Side-chain swaps in a minibinder against a LuxR-related regulator

The target is a LuxR C-terminal-related transcriptional regulator from Atopobiaceae, possibly a single domain of it. The binding site is a mainly helical surface with adjoining loops, where hydrophobic and charged side chains lie close together.

Target sequence: MTLPGASRRAWGGEDGAAFGGGLPRPSGSSREEALDTYIEKLGLTAREAEVCGLLLSTDLGVQEIADEIFISRRVAQRHIAAIYEKAEVTTRLGLYRDFVAWFDEGAN

Starting binder, 84 residues: SEEEKEEENSKKDFYIIGEVLKAYFSPEEAEERLEKLKELYDKLSEEQLEKLFRLAFMVYFFGGGNPKIVKKFIKYVKKIIENQ

Co-folded model of the target and the binder:
């Protein structure tokens, strides 16, 4: 928040190399790495991993996820079912909870 | 048991919601909203609970650089509480 990458010339008098330009948010960057690690631990296929990332990091529905990665809704639902089976959950809420539980254990 | 695990998960969910509320409300307002959400837990539909937890999750893990997600969360919390 304080120093986003959008402020190439935020200071007017300072050089433009400083804040915001591509700088990761510390907590956001760390948490995005956790997302990738969680997905890897599930043993997903490449397409399942793409779908799982969208399920966890966006509020897109099944059709929107399908459109995003250029597959049919039916194929997206099949990937989602496989993700749920591998994570041992039955719902998208369950998937969020599984990630949070995993992240909390790993942060200790 | 699976029932006990679900109750533990629900407590963790409200911990996440509480932490996010504390980032965007005063401590007193955050606690008030959290307690109201806990009281409403059994009255909300599964779709409402899913959306509440999804938005809190997104804010907690991804919302630090995306104020639109934060605004969605705050608006939804207010909607749930005020629609009672």

All structures and effects on binding described here are computed, and none has been checked by experiment. Each candidate is made from the running best, initially the starting binder, and compared with it. Swaps always refer to the binder.

Candidate 1 combines M58F, Y60N and F62H, and comes out behind in the prediction. In the starting binder these helix 3 positions meet the target's Thr58 and Asp59, Arg31, and Leu35 and Ser57, respectively. The candidate cannot be placed reliably on the target, so its contacts are unknown, and the starting binder stays.

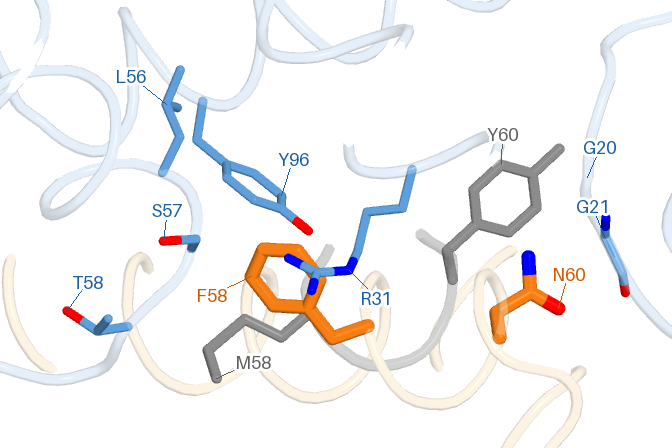
M58F and Y60N near target Arg31, Ser57 and Thr58, with old side chains in gray, new ones in orange and target residues in blue. Here and below, any dashes link polar atoms that lie close in one sampled model; the text goes by what most predictions agree on, which may be fewer bonds.

Candidate 2 carries Y15E, V59L and F62A, and is predicted to improve binding greatly. Binder positions 15 and 59 make no lasting target contact before or after. Ala62 keeps target Ser57 but gives up Leu35, which binder Phe57 picks up as the pose shifts. Binder Leu49 and Glu50 also gain packing on target Leu93 and Arg92. Removing a bulky ring may let helix 3 seat better, though no swap is isolated. This becomes the running best.

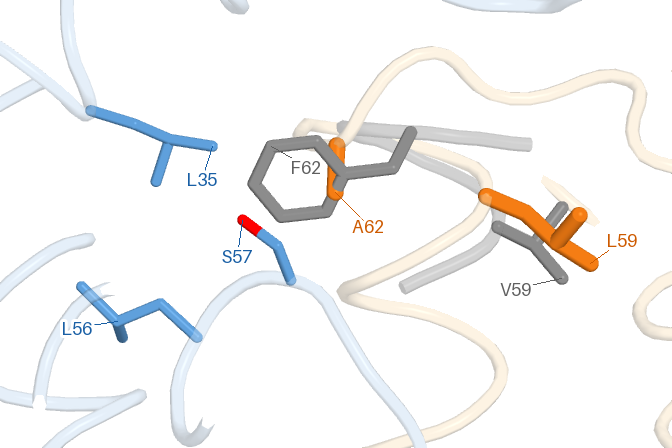
F62A and V59L beside target Leu35, Leu56 and Ser57, with the earlier binder superimposed on the candidate's pose.

Candidate 3, with K12F, R54N and G64Q, comes out far behind in the prediction. Binder Lys12 and Arg54 form salt bridges with target Asp104 and Asp59, which neutral replacements cannot do, while the loop residue Gly64 has no stable contact. Lost charge pairing is a plausible cause, but modeling yields no dependable complex.

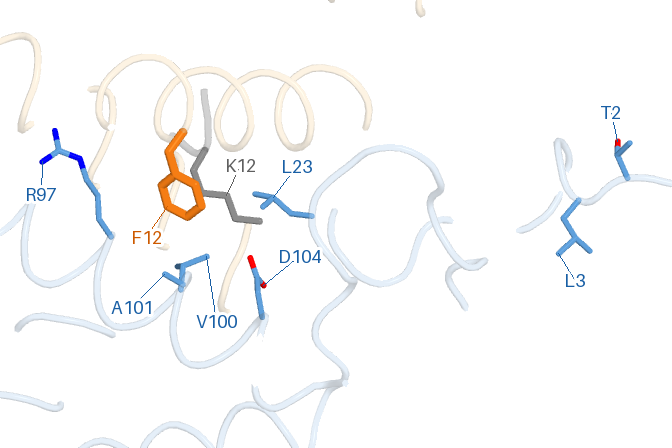
K12F with target Arg97, Val100 and Asp104.

Candidate 4 introduces N9L, E19Q and M58I, and the predicted effect is positive. In helix 1, Leu9 lies against target Arg97 as Asn9 did, and Gln19 gives up a salt bridge to target Arg9. Ile58 retains methionine's partners, target Ser57, Thr58 and Asp59. The contacts do not explain the gain, although leucine may suit the aliphatic stem of Arg97. All three swaps are carried forward.

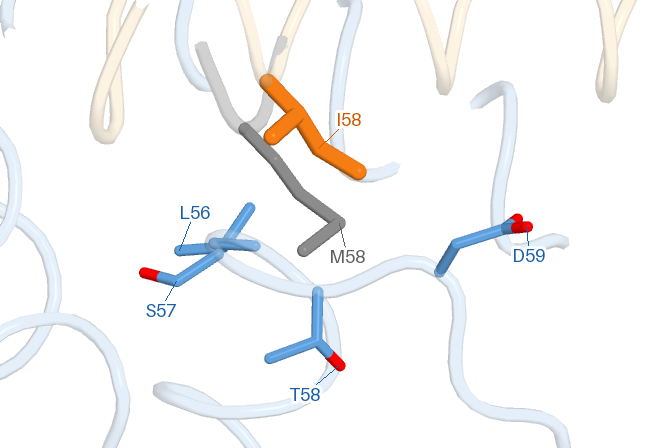
M58I against target Ser57, Thr58 and Asp59.

Candidate 5 pairs K12R with F53M and is predicted to stabilize the complex. Arg12 preserves the salt bridge to target Asp104, and Met53 rests on target Leu93 and Tyr96 as the phenylalanine did. The pose shifts while these partners stay the same, so any benefit from arginine's broader charged group or methionine's flexibility is an inference. This is the new running best.

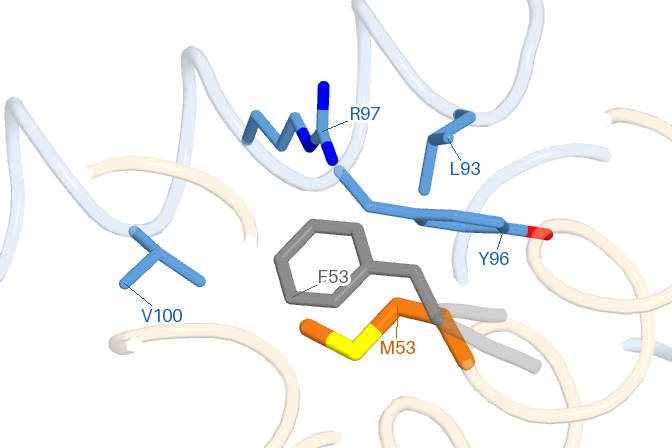
F53M beside target Leu93 and Tyr96.

Candidate 6 makes the swaps R12F, Q19L and M53F, which are computed to be strongly unfavorable. Phe12 lies against target Val100 and Asp104 but cannot form the salt bridge, and Leu19 loses a faint contact with target Leu23. Phe53 adds target Val100, yet binder Glu50 loses its hydrogen bonds to the backbone of target Arg92 and Leu93. The extra packing apparently does not repay the polar losses.

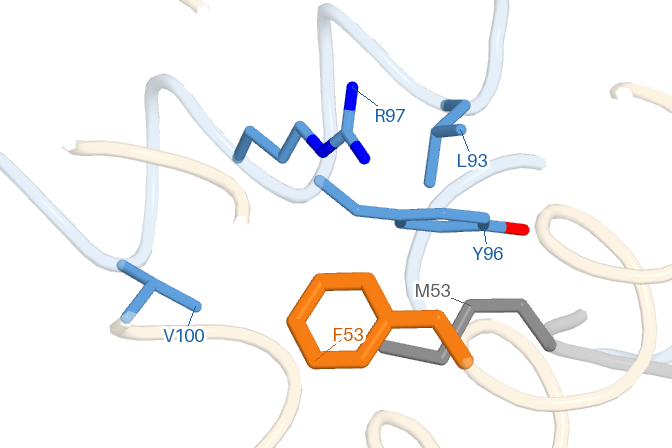
M53F among target Leu93, Tyr96 and Val100.

Candidate 7 combines L55V, F57G and K72A, and is predicted to impair binding severely. In the running best, Phe57 sits among target Leu35, Leu56, Tyr96, Phe99 and Val100, while Leu55 touches target Asp59 and Lys72, in helix 4, pairs with it. No reliable pose emerges. Glycine would leave the hydrophobic patch uncovered and could weaken helix 3, and alanine removes the charge pair.

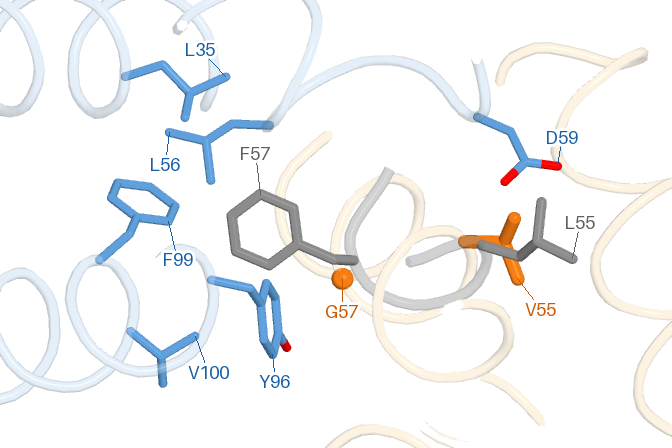
F57G and L55V with target Leu35, Leu56, Asp59, Tyr96, Phe99 and Val100.

Candidate 8 carries L9F and A62D, and its predicted effect is strongly negative. Phe9 still meets target Arg97, but Asp62 leaves target Ser57 and only grazes Arg31. In the shifted pose, binder Glu50 loses its backbone partners and Met53 loses target Tyr96. A carboxylate may be poorly accommodated where alanine fits, although the larger residue at position 9 could also contribute.

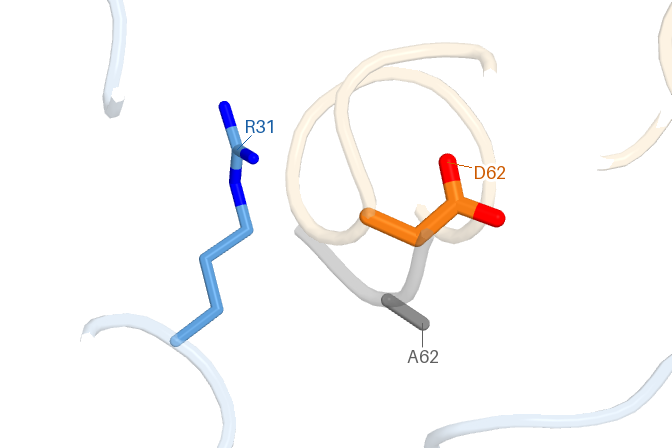
A62D near target Arg31, with the earlier binder superimposed on the candidate's pose.

Candidate 9, with E50Q, I58E and K72A, is predicted to destabilize the complex markedly. Its binding geometry is too uncertain to read. Glutamine neutralizes the side chain that bonds to the backbone of target Arg92 and Leu93. The other swaps put an acid where Ile58 touches target Asp59 and remove that aspartate's lysine partner, so charge repulsion may be involved.

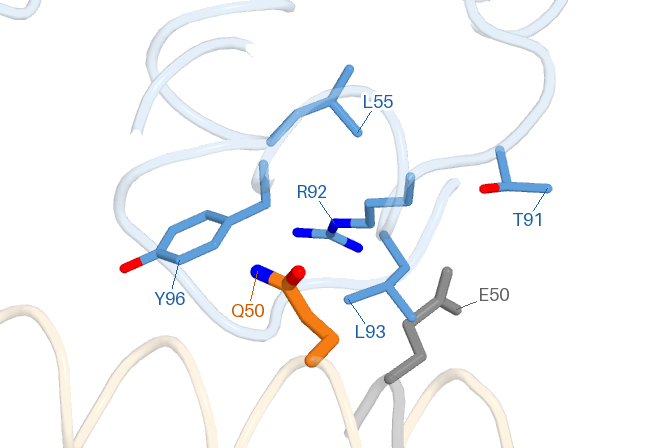
E50Q near target Thr91, Arg92 and Leu93.

Candidate 10 introduces E6H, R12Q and R54L, and falls far behind in the prediction. The swaps remove salt bridges to target Arg97, Asp104 and Asp59, respectively. Leu54 still packs on target Arg92 and Tyr96 and ends the like-charge approach to Arg92, but binder Glu50 loses its backbone hydrogen bonds. Neither that relief nor a new contact between binder Val20 and target Leu23 appears to compensate.

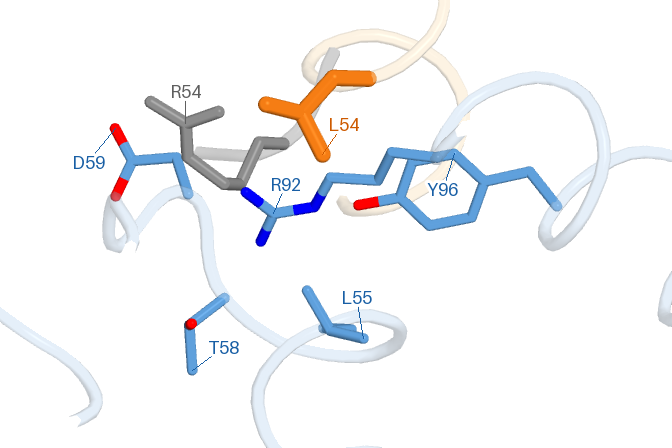
R54L among target Asp59, Arg92 and Tyr96.

Candidate 11 pairs I16V with R54H and is computed to be highly unfavorable. The shorter Val16 scarcely reaches target Val100, on which Ile16 packs. His54 trades the salt bridge with target Asp59 for hydrogen bonds to Tyr96 and the Thr58 backbone. Binder Tyr41 gains a hydrogen bond to target Arg97, but binder Glu6 loses its salt bridge there and Glu50 its backbone bonds. The new bonds seem a poor exchange.

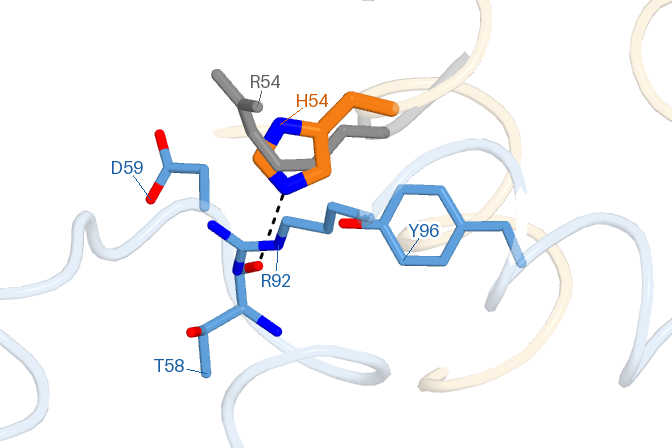
R54H with target Thr58, Asp59, Arg92 and Tyr96.

Candidate 12 makes the swaps Q19I and F57I, and is predicted to impair binding greatly. Ile19 loses only a marginal contact with target Leu23. Ile57 keeps target Tyr96 and Phe99 but no longer reaches Leu35, Leu56 or Val100, and binder Met53 and Phe61 also lose packing. Hydrophobicity alone seems insufficient at position 57, where the ring spans more of the patch.

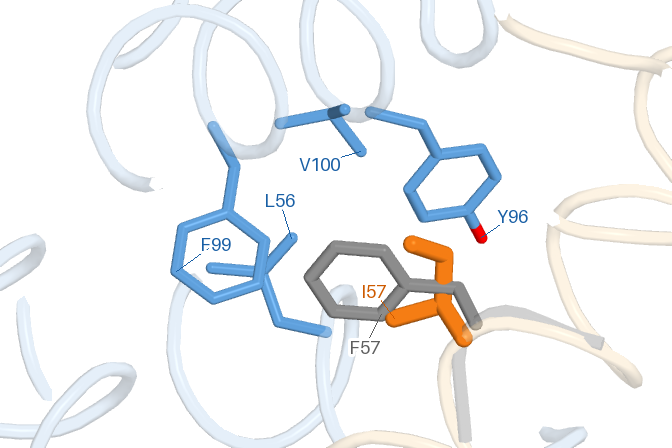
F57I among target Leu56, Tyr96, Phe99 and Val100, with the earlier binder superimposed on the candidate's pose.

Candidate 13 carries Q19F and F61W, and the predicted effect is negative. Phe19 touches target Ala17 instead of brushing Leu23. Trp61 retains target Phe99, Val100 and Phe103 but loses Arg31 as the pose shifts. The larger indole may fit this surface less well than phenylalanine.

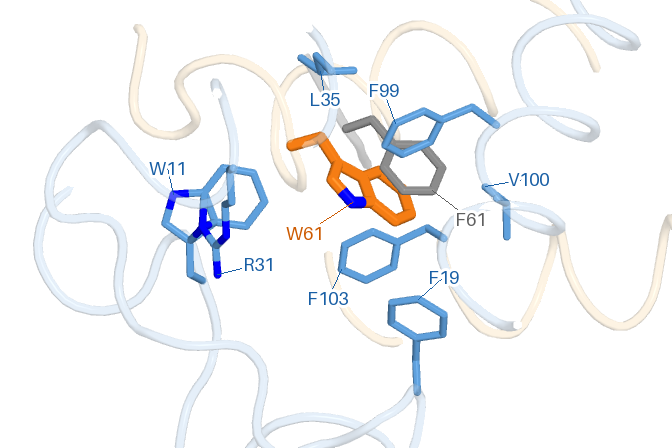
F61W with target Arg31, Phe99, Val100 and Phe103.

Candidate 14, with I16W, E50Y and Y60Q, is predicted to destabilize the complex severely. Large rings replace the isoleucine on target Val100 and the glutamate bonded to the Arg92 and Leu93 backbone. Tyr60 is hydrogen-bonded to target Arg31 through backbone, so its side chain's role is unclear. Crowding and lost hydrogen bonds are possible causes, but there is no trustworthy pose to confirm them.

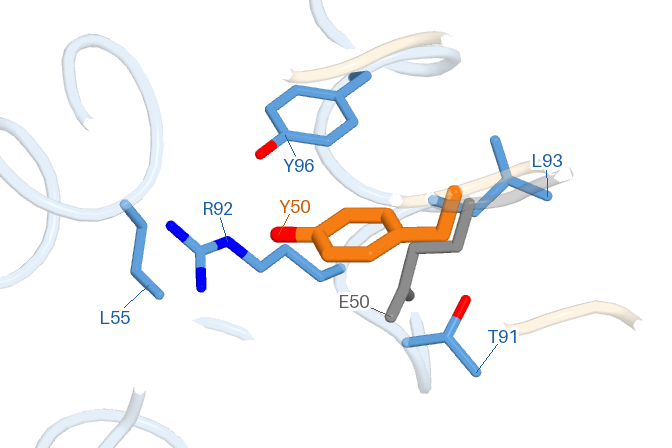
E50Y near target Arg92 and Leu93, with the candidate superimposed on the earlier design's pose.

Candidate 15 combines I16L, F61W and K72T, and comes out behind in the prediction. Leu16 only skims target Val100, and Thr72 gives up the salt bridge to target Asp59. Here Trp61 keeps target Arg31 and adds Pro26 but loses Val100, while binder Arg12 parts from target Asp104. Both Trp61 candidates thus shed one of phenylalanine's partners, though neither isolates the swap.

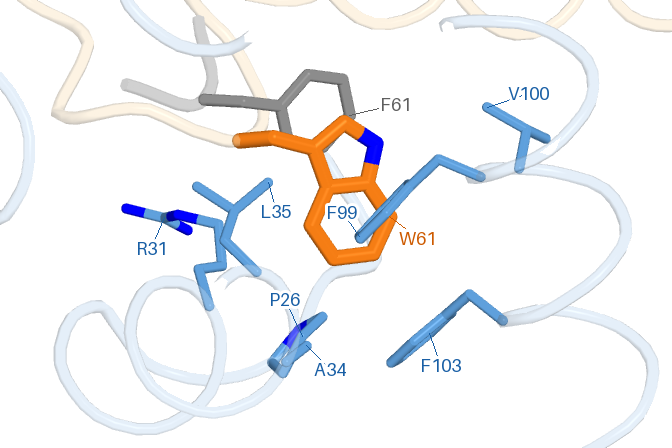
F61W with target Pro26, Arg31, Phe99, Val100 and Phe103.

Candidate 16 introduces R12E, E15Q and L55K, and is computed to be strongly unfavorable. Glu15 has no persistent target contact, and Leu55 lies against target Asp59. Lys55 could in principle pair with that aspartate, but Glu12 would face target Asp104 with a like charge. Repulsion is a likely factor, though the complex cannot be modeled with confidence.

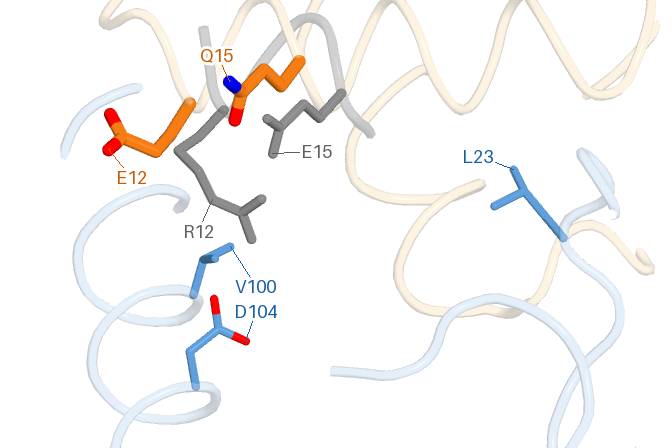
R12E and E15Q near target Leu23, Val100 and Asp104.

The best design overall is candidate 5, which carries N9L, K12R, Y15E, E19Q, F53M, M58I, V59L and F62A. It comes out far ahead of the starting binder in the prediction, and its interface is modeled with confidence.

Final sequence: SEEEKEEELSKRDFEIIGQVLKAYFSPEEAEERLEKLKELYDKLSEEQLEKLMRLAFILYFAGGGNPKIVKKFIKYVKKIIENQ

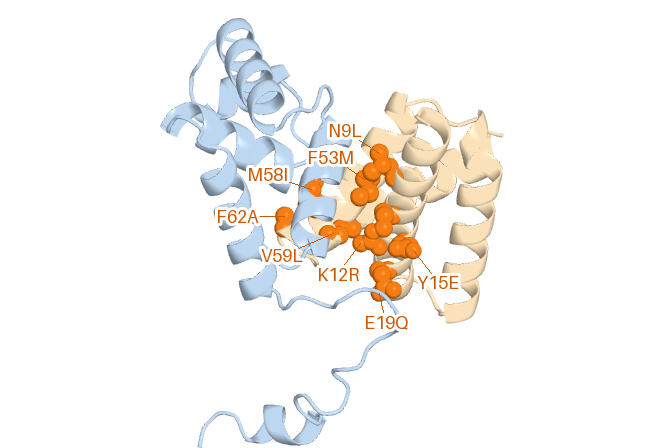
The final complex, with the target in pale blue, the binder in pale orange and side chains that differ from the start as orange spheres.

Because swaps are tested in groups, individual preferences remain inferences. The predictions favor a hydrophobic center on binder helix 3, with Phe57 spanning the patch around target Tyr96, Phe99 and Val100, and Phe61 extending to Phe103. Around it they favor Met53 on target Leu93 and Tyr96, Ile58 on the Ser57 to Asp59 stretch, and a small, uncharged residue at position 62. From binder helix 1, Ile16 covers target Val100 and Leu9 rests on Arg97.

At the rim, the predictions favor matched charges: a base at binder position 12 for target Asp104, Arg54 and Lys72 for target Asp59, and Glu6 and Asp13 for target Arg97. Binder Glu50 anchors the backbone of target Arg92 and Leu93, a hold that loosens in several poorly performing candidates. The changes to avoid, on this computed evidence, are shrinking Phe57, enlarging Phe61, replacing Ile16 or Glu50, removing the salt bridges, and placing acids at binder positions 12, 58 or 62.